# Minibinder design against a Rickettsia ABC-three component protein

The target was the ABC-three component systems C-terminal domain-containing protein from Rickettsia.

Target sequence: MLRTNDTINSNVEVLKAKKEALESQIERDKKELSKFKVHAQYKELQEEADECTRIMHSAVNKKAILQQYLESSMQSVEYKKPPADTELDYLYEQLGVHFSQNVKKTLQEVRTFHEKIVKDRERFLRADTVSLRNRIEDLDTTIRNADDKRSEIMTTLKDHGALEEFYKLQARLLAKQQKLSEILEKLRSE

Starting binder: MKLSPKGRKFVKKYVKLAKEYDFLKNNPEEDAQYIAISVFTYLYMKGIPREEAVKVVKEVLKELRK

Backbone model:
Amino acid sequence: MLRTNDTINSNVEVLKAKKEALESQIERDKKELSKFKVHAQYKELQEEADECTRIMHSAVNKKAILQQYLESSMQSVEYKKPPADTELDYLYEQLGVHFSQNVKKTLQEVRTFHEKIVKDRERFLRADTVSLRNRIEDLDTTIRNADDKRSEIMTTLKDHGALEEFYKLQARLLAKQQKLSEILEKLRSE
Amino acid sequence: MKLSPKGRKFVKKYVKLAKEYDFLKNNPEEDAQYIAISVFTYLYMKGIPREEAVKVVKEVLKELRK
């Protein structure tokens, strides 16, 4: 049911003002975050920890794909290809989040992985269920090893106290992005 | 618009996995991006409409940010 035009316009204008304020605050926080400097030796450790995190996310995605194919062989369900870049544009609009080059690279790795699985599907006939489960176990080992390495690095970084202000800023940025996502949802509902 | 029962079950399962691996602790902005793509890709490939997949992404992120 429609509200009165004056009430709807007033609510929309309030939400738009909040949206613009949050977008401005997020941009300032991103600039401050990008200018935050870490001692050179800690920067290299942080980059190594970030790569461990990337490896974990990539392996989780690949595992999910293999799990879908294991389920498909049991249920005869057809799955779609991974999202194309046009679907990423949709995500940008809905979430208010720009994806980093590393995140886009990871999606491309998932696309390439899926293409390989589809190409080899005849070789993964029902006799290969054990092979799929073994590959899932290998991915679980990859995740665990990356997690252990990342945790060791992060303990070292926290012991030096170099990242406390960096993490405080990141936490503030994340909270604002969540609030922006909520406002965007309300605007689409109005 | 509320999530389906399958959507709510997926949110709970993925949130448990993400908490186990401390996603969002070390690089929360980029981890949120990885989570969004991971969850969206999984649901999209299952044929879930993209609007519903985005709602699940939002709920996963909301739960992890508590």
């Amino acid at each position: 049911m429609l509200r009165t035009n004056d009430t709807i316009n007033s609510n929309v204008e309030v939400l738009k003002a909040k949206k613009e304020a949050l977008e401005s605050q997020i941009e300032r926080d991103k600039k401050e975050l990008s200018k935050f400097k870490v001692h050179a030796q800690y920067k290299e450790l942080q980059e190594e920890a970030d790569e461990c995190t990337r490896i974990m996310h990539s392996a989780v995605n690949k595992k999910a794909i293999l799990q879908q194919y294991l389920e498909s062989s049991m249920q005869s369900v057809e799955y779609k290809k991974p999202p194309a870049d046009t679907e990423l544009d949709y995500l940008y609009e809905q979430l208010g989040v720009h994806f980093s080059q590393n995140v886009k690279k990871t999606l491309q790795e998932v696309r390439t992985f899926h293409e390989k699985i589809v190409k080899d599907r005849e070789r993964f006939l029902r006799a290969d269920t054990v092979s799929l489960r073994n590959r899932i176990e290998d991915l679980d080992t990859t995740i665990r090893n990356a997690d252990d390495k990342r945790s060791e690095i992060m303990t070292t970084l926290k012991d030096h106290g170099a990242l406390e202000e960096f993490y405080k800023l990141q936490a503030r940025l994340l909270a604002k992005q969540q609030k922006l996502s909520e406002i965007l949802e309300k605007l689409r509902s109005e | 618009m509320k999530l389906s029962p399958k959507g709510r079950k997926f949110v709970k399962k993925y949130v448990k996995l993400a908490k186990e691996y401390d996603f969002l602790k070390n690089n929360p902005e980029e981890d949120a991006q990885y989570i969004a793509i991971s969850v969206f890709t999984y649901l999209y490939m299952k044929g879930i409409p993209r609007e519903e997949a985005v709602k699940v992404v939002k709920e996963v992120l909301k739960e992890l940010r508590k």

All structures and binding changes here were computed predictions, not measurements.

## Helix 3 and the loop before helix 2

Step 1, F23→L/V54→Y, was predicted to diminish binding. In the binder's loop, leucine lay against target M56 and H57 as phenylalanine had. On helix 3, tyrosine added hydrogen bonds to target S181 and the Q94 backbone and reached target L95, which binder K58 no longer touched. The added bonds brought no net benefit, and the starting design was kept.

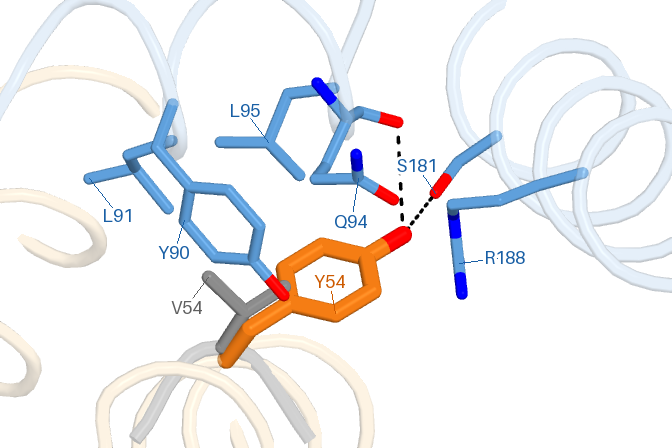
V54→Y near target Y90, Q94, L95 and S181, with the old side chain gray, the new one orange and target residues blue. These views use one predicted model apiece and draw its polar contacts as dashes; the discussion ignores those that don't recur across predictions.

Step 2, F23→K/K46→Y/V54→R/K58→Y, was predicted to be very harmful. The binder could not be placed reliably. Putting charges at the nonpolar contacts of binder F23 and V54 may have hurt, as may removing binder K46's salt bridge to target E71.

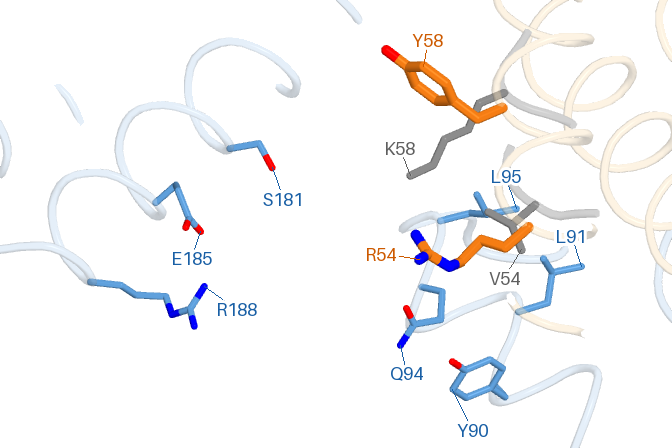
V54→R/K58→Y with target Y90, Q94, L95 and R188.

In step 3, L17→W/T41→M/K58→D/R65→M was predicted to diminish binding sharply. The original side chains had met target V60, P83, L95 and Q178, respectively. Without a dependable model of the mutant complex, the loss could not be traced to any one site.

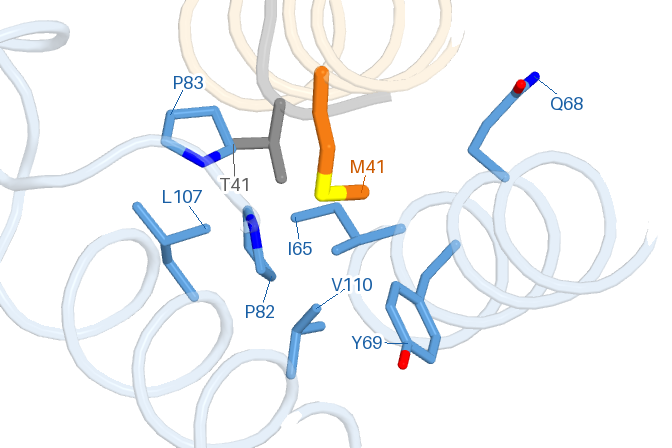
T41→M among target I65, P82, P83 and V110.

D22→N alone, in step 4, was predicted to be harmless, leaving binding about the same. This loop position only grazed target R150 whether charged or neutral. Binder N26 gained contact with R150, while binder E29 lost its salt bridge to target K30. The mutation was not kept.

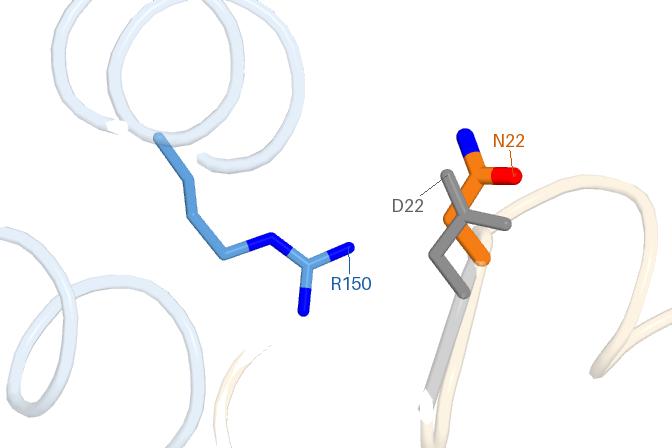
D22→N beside target R150.

Step 5 tried N27→W/V57→A, which was predicted to be harmful. Tryptophan traded the loop's hydrogen bond to target Q170 for contact with target R150 and M154, and the shorter alanine on helix 3 let go of target L95. Either loss could have outweighed the new packing.

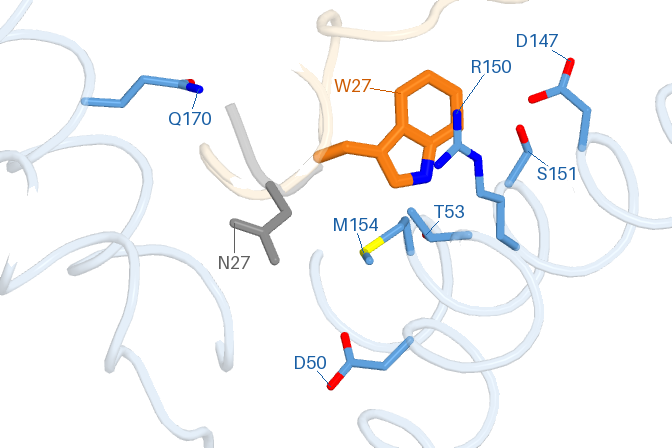
N27→W with target R150, M154 and Q170.

## Helix 1, helix 2 and their neighbours

L17→F/M45→N, in step 6, was predicted to be severely harmful. No trustworthy placement emerged. On binder helix 2, M45 had nestled among target I65, K80, P82 and H114, a space that a short, polar asparagine would probably fill poorly, although the bulkier residue on helix 1 may also have mattered.

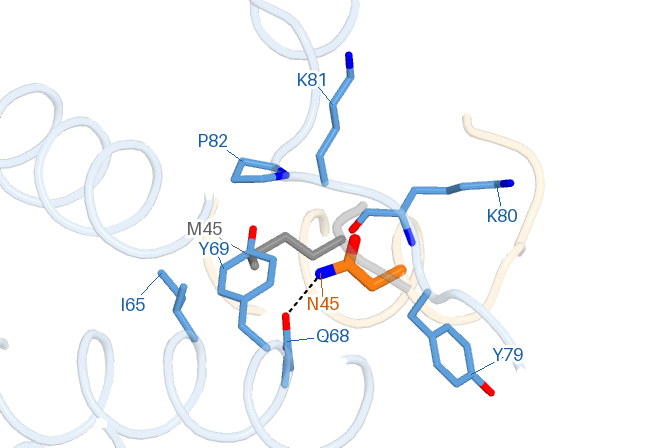
M45→N among target I65, Y79, K80 and P82.

In step 7, L17→Q was predicted to boost binding. Leucine on helix 1 had rested on target V60, whereas glutamine only brushed V60 and K63. Binder Y14 now met V60, and binder E30 settled against target S100. A polar side chain may suit this edge of the interface, though the contacts gave no clear explanation. This became the best design so far.

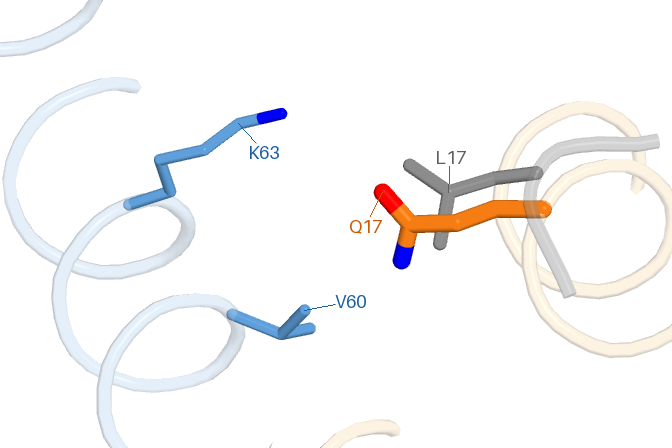
L17→Q next to target V60 and K63.

Step 8 added F23→L/K58→V to that design and was predicted to diminish binding. Leucine retained target M56 and H57 and gained a backbone hydrogen bond to H57, but valine scarcely reached target L95, where lysine had packed. As in step 1, the aromatic ring and K58's packing disappeared together, so their effects could not be separated.

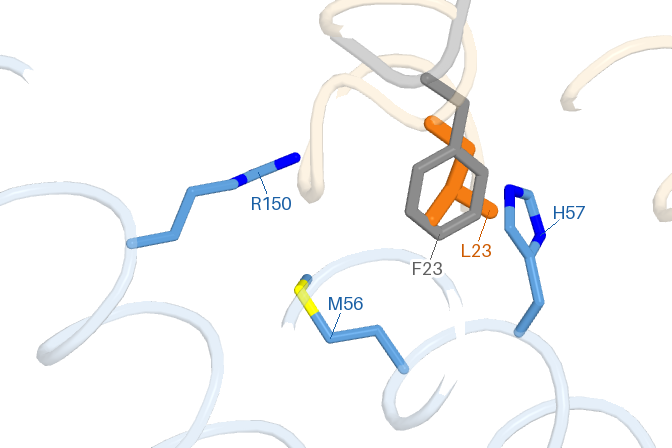
F23→L with target M56, H57 and R150.

Y34→W/R65→N, in step 9, was predicted to diminish binding greatly. On helix 2, tryptophan still touched target H57, V103 and T106 but lacked tyrosine's hydrogen bond to T106. On helix 3, asparagine lost arginine's contact with target Q178. Binder Y14 also left target V60, and any of these losses may have contributed.

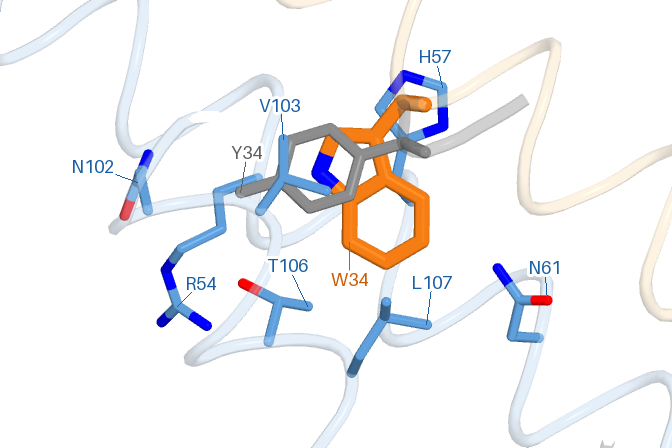
Y34→W among target H57, V103 and T106.

Step 10, D22→N/E30→L, was predicted to be helpful. Near the start of helix 2, leucine gave up glutamate's hydrogen bond to target S100 and lay against target D50, while binder N22 stayed peripheral. Binder A36 and I37 gained contacts with target F99 and L88, respectively. Removing negative charge near the acidic D50 plausibly helped. Since D22→N had done little in step 4, E30→L was the likelier contributor, though it was never tried alone. Both joined Q17 in the best design so far.

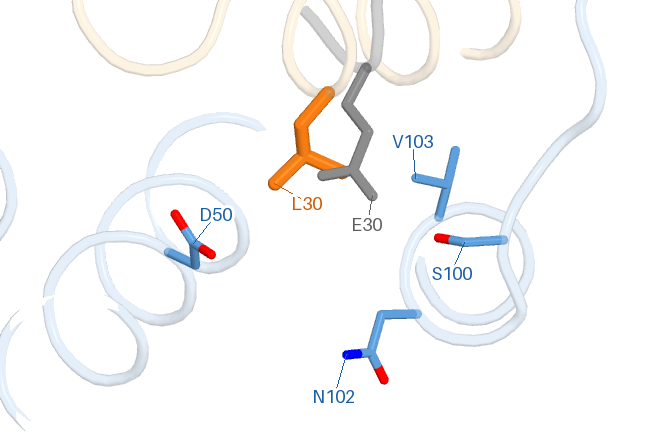
E30→L with target D50, S100 and V103.

## Helices 2 and 3 and the C-terminus

In step 11, E29→N/Q33→M/F40→T/R50→V was predicted to be highly harmful. Methionine lost glutamine's hydrogen bond to the target S100 backbone and its contact with target F99. Threonine found other partners but abandoned the target P83, E87, Y90 and L91 surface that phenylalanine had covered. Valine could not replace arginine's salt bridge to target E87. Binder position 29 had no lasting contact before or after, making the other mutations likelier causes.

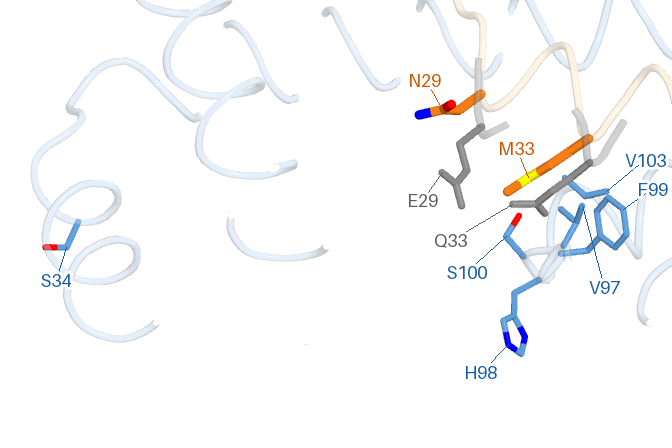
Q33→M/E29→N near target V97, F99, S100 and V103.

K66→Q, in step 12, was predicted to be harmful. Neither side chain at the binder's C-terminus held a stable target contact. Binder Y42 and M45 lost packing against target Y79, and M45 also left target V110, but nothing local explained these distant changes.

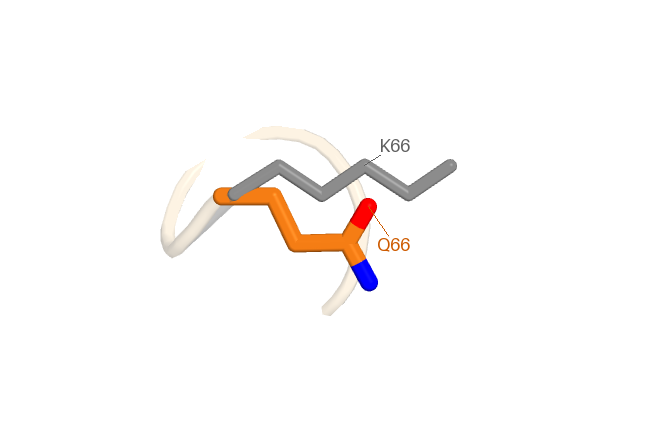
K66→Q with the old binder laid onto the new pose and no target residue close enough to draw.

Step 13, I37→V/V54→A, was predicted to diminish binding substantially. On helix 2, valine kept target L88, F99 and V103 but no longer reached L107. On helix 3, alanine kept target Q94 but lost Y90. Trimming both side chains probably left this largely hydrophobic surface less well filled.

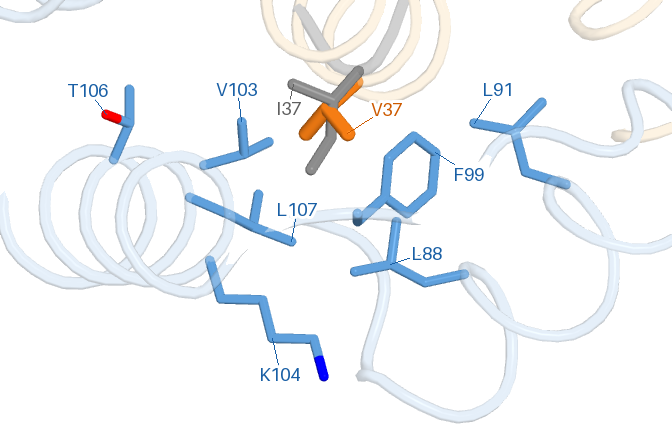
I37→V among target L88, F99, V103 and L107.

Step 14 tested R50→N, which was predicted to be very harmful. Asparagine on helix 3 still touched target Y90, but a neutral hydrogen bond replaced the salt bridge to target E87. Binder Y42 and K46 also lost target Y79. Because the mutation came alone, it suggested that arginine's charge and reach mattered here.

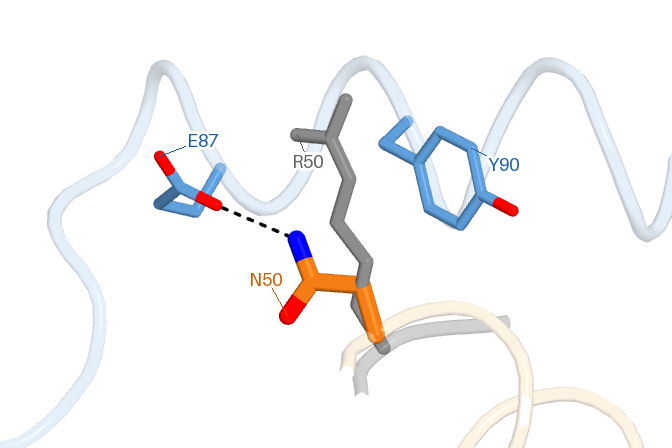
R50→N beside target E87 and Y90.

## The loop and both ends of helix 2

In step 15, L24→I/Y44→R was predicted to diminish binding. Binder loop position 24 made no consistent target contact in either form. Arginine on helix 2 formed a salt bridge to target E87 but lost tyrosine's contact with target P82, and binder Y42 lost its hydrogen bond to target Q68. A flat ring probably suited the target's P82 and P83 better than another charge did.

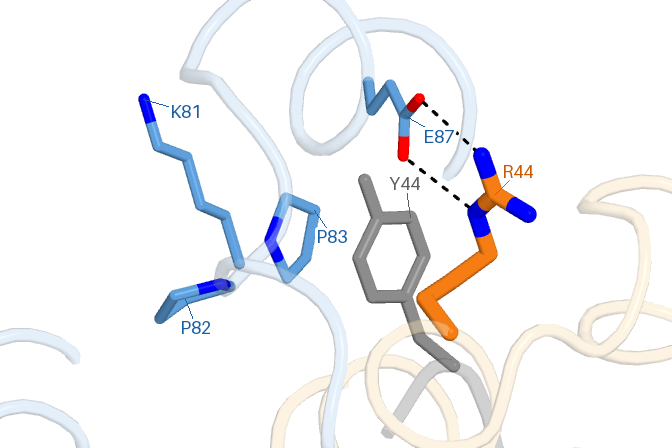
Y44→R with target P82, P83 and E87.

Step 16, N26→F/D31→E/Y42→Q/V54→A, was predicted to boost binding. In the loop, phenylalanine spread over target R150, S151 and M154, where asparagine had met only M154, and its backbone hydrogen-bonded to target Y167. The longer glutamate exchanged aspartate's hydrogen bond to target H57 for contact with target T53 and a salt bridge to R150. Nearby, binder N27 bonded to target Q170, and binder E29 met target L173 and L174.

The other mutations shed contacts: glutamine kept target A64 but lost Q68 and Y79, and alanine again lost target Y90. The gains around the loop may have outweighed these losses, but no mutation was isolated. All four were kept.

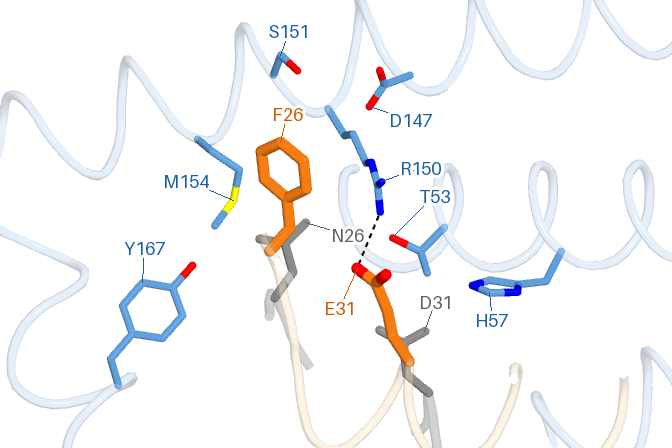
N26→F/D31→E with target T53, R150, M154 and Y167.

## The overall best design

Step 16 gave the overall best design, L17→Q/D22→N/N26→F/E30→L/D31→E/Y42→Q/V54→A, which was predicted to bind far better than the start and had a confidently modelled interface.

Final binder: MKLSPKGRKFVKKYVKQAKEYNFLKFNPELEAQYIAISVFTQLYMKGIPREEAAKVVKEVLKELRK

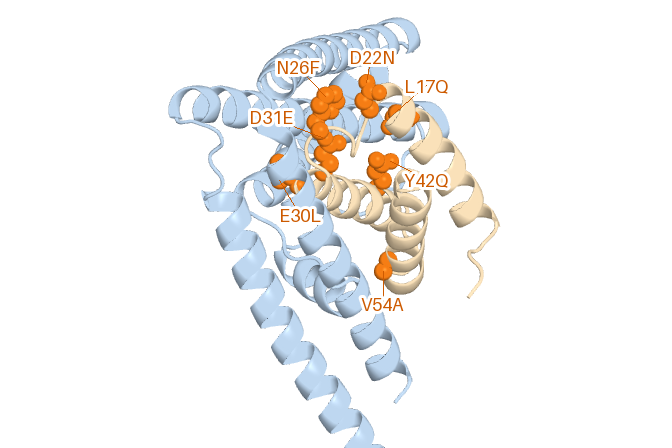
The final complex, with the target pale blue, the binder pale orange and side chains that differ from the start as orange spheres.

## What this target wants from a binder

The predictions favored a helix 2 with substantial nonpolar and aromatic side chains: I37 against target L88, F99 and V103, F40 against target P83 and L91, Y44 and M45 around target P82, and Y34 between target H57 and T106. Alongside these, binder Q33 offered an amide to the target S100 backbone. These positions were only mutated in combinations, so their individual preferences remain inferences.

Charge was favored in specific places. The clearest case was binder R50 opposite target E87. The best design also paired binder E31 with target R150 and placed uncharged L30 beside target D50. In the loop, it carried aromatic F23 against target M56 and H57, aromatic F26 against target M154, and polar N27 at target Q170. On helix 1, glutamine was favored over leucine at position 17.

The predictions argued against replacing R50 with a short neutral residue, changing K66 to glutamine, or thinning the hydrophobic face of helix 2. Variants that loosened binder V57 or K58 from target L95 also fared worse, as did those with a bulky residue at binder position 54, whereas alanine there was tolerated in one combination. New hydrogen bonds or salt bridges did not reliably make up for lost packing.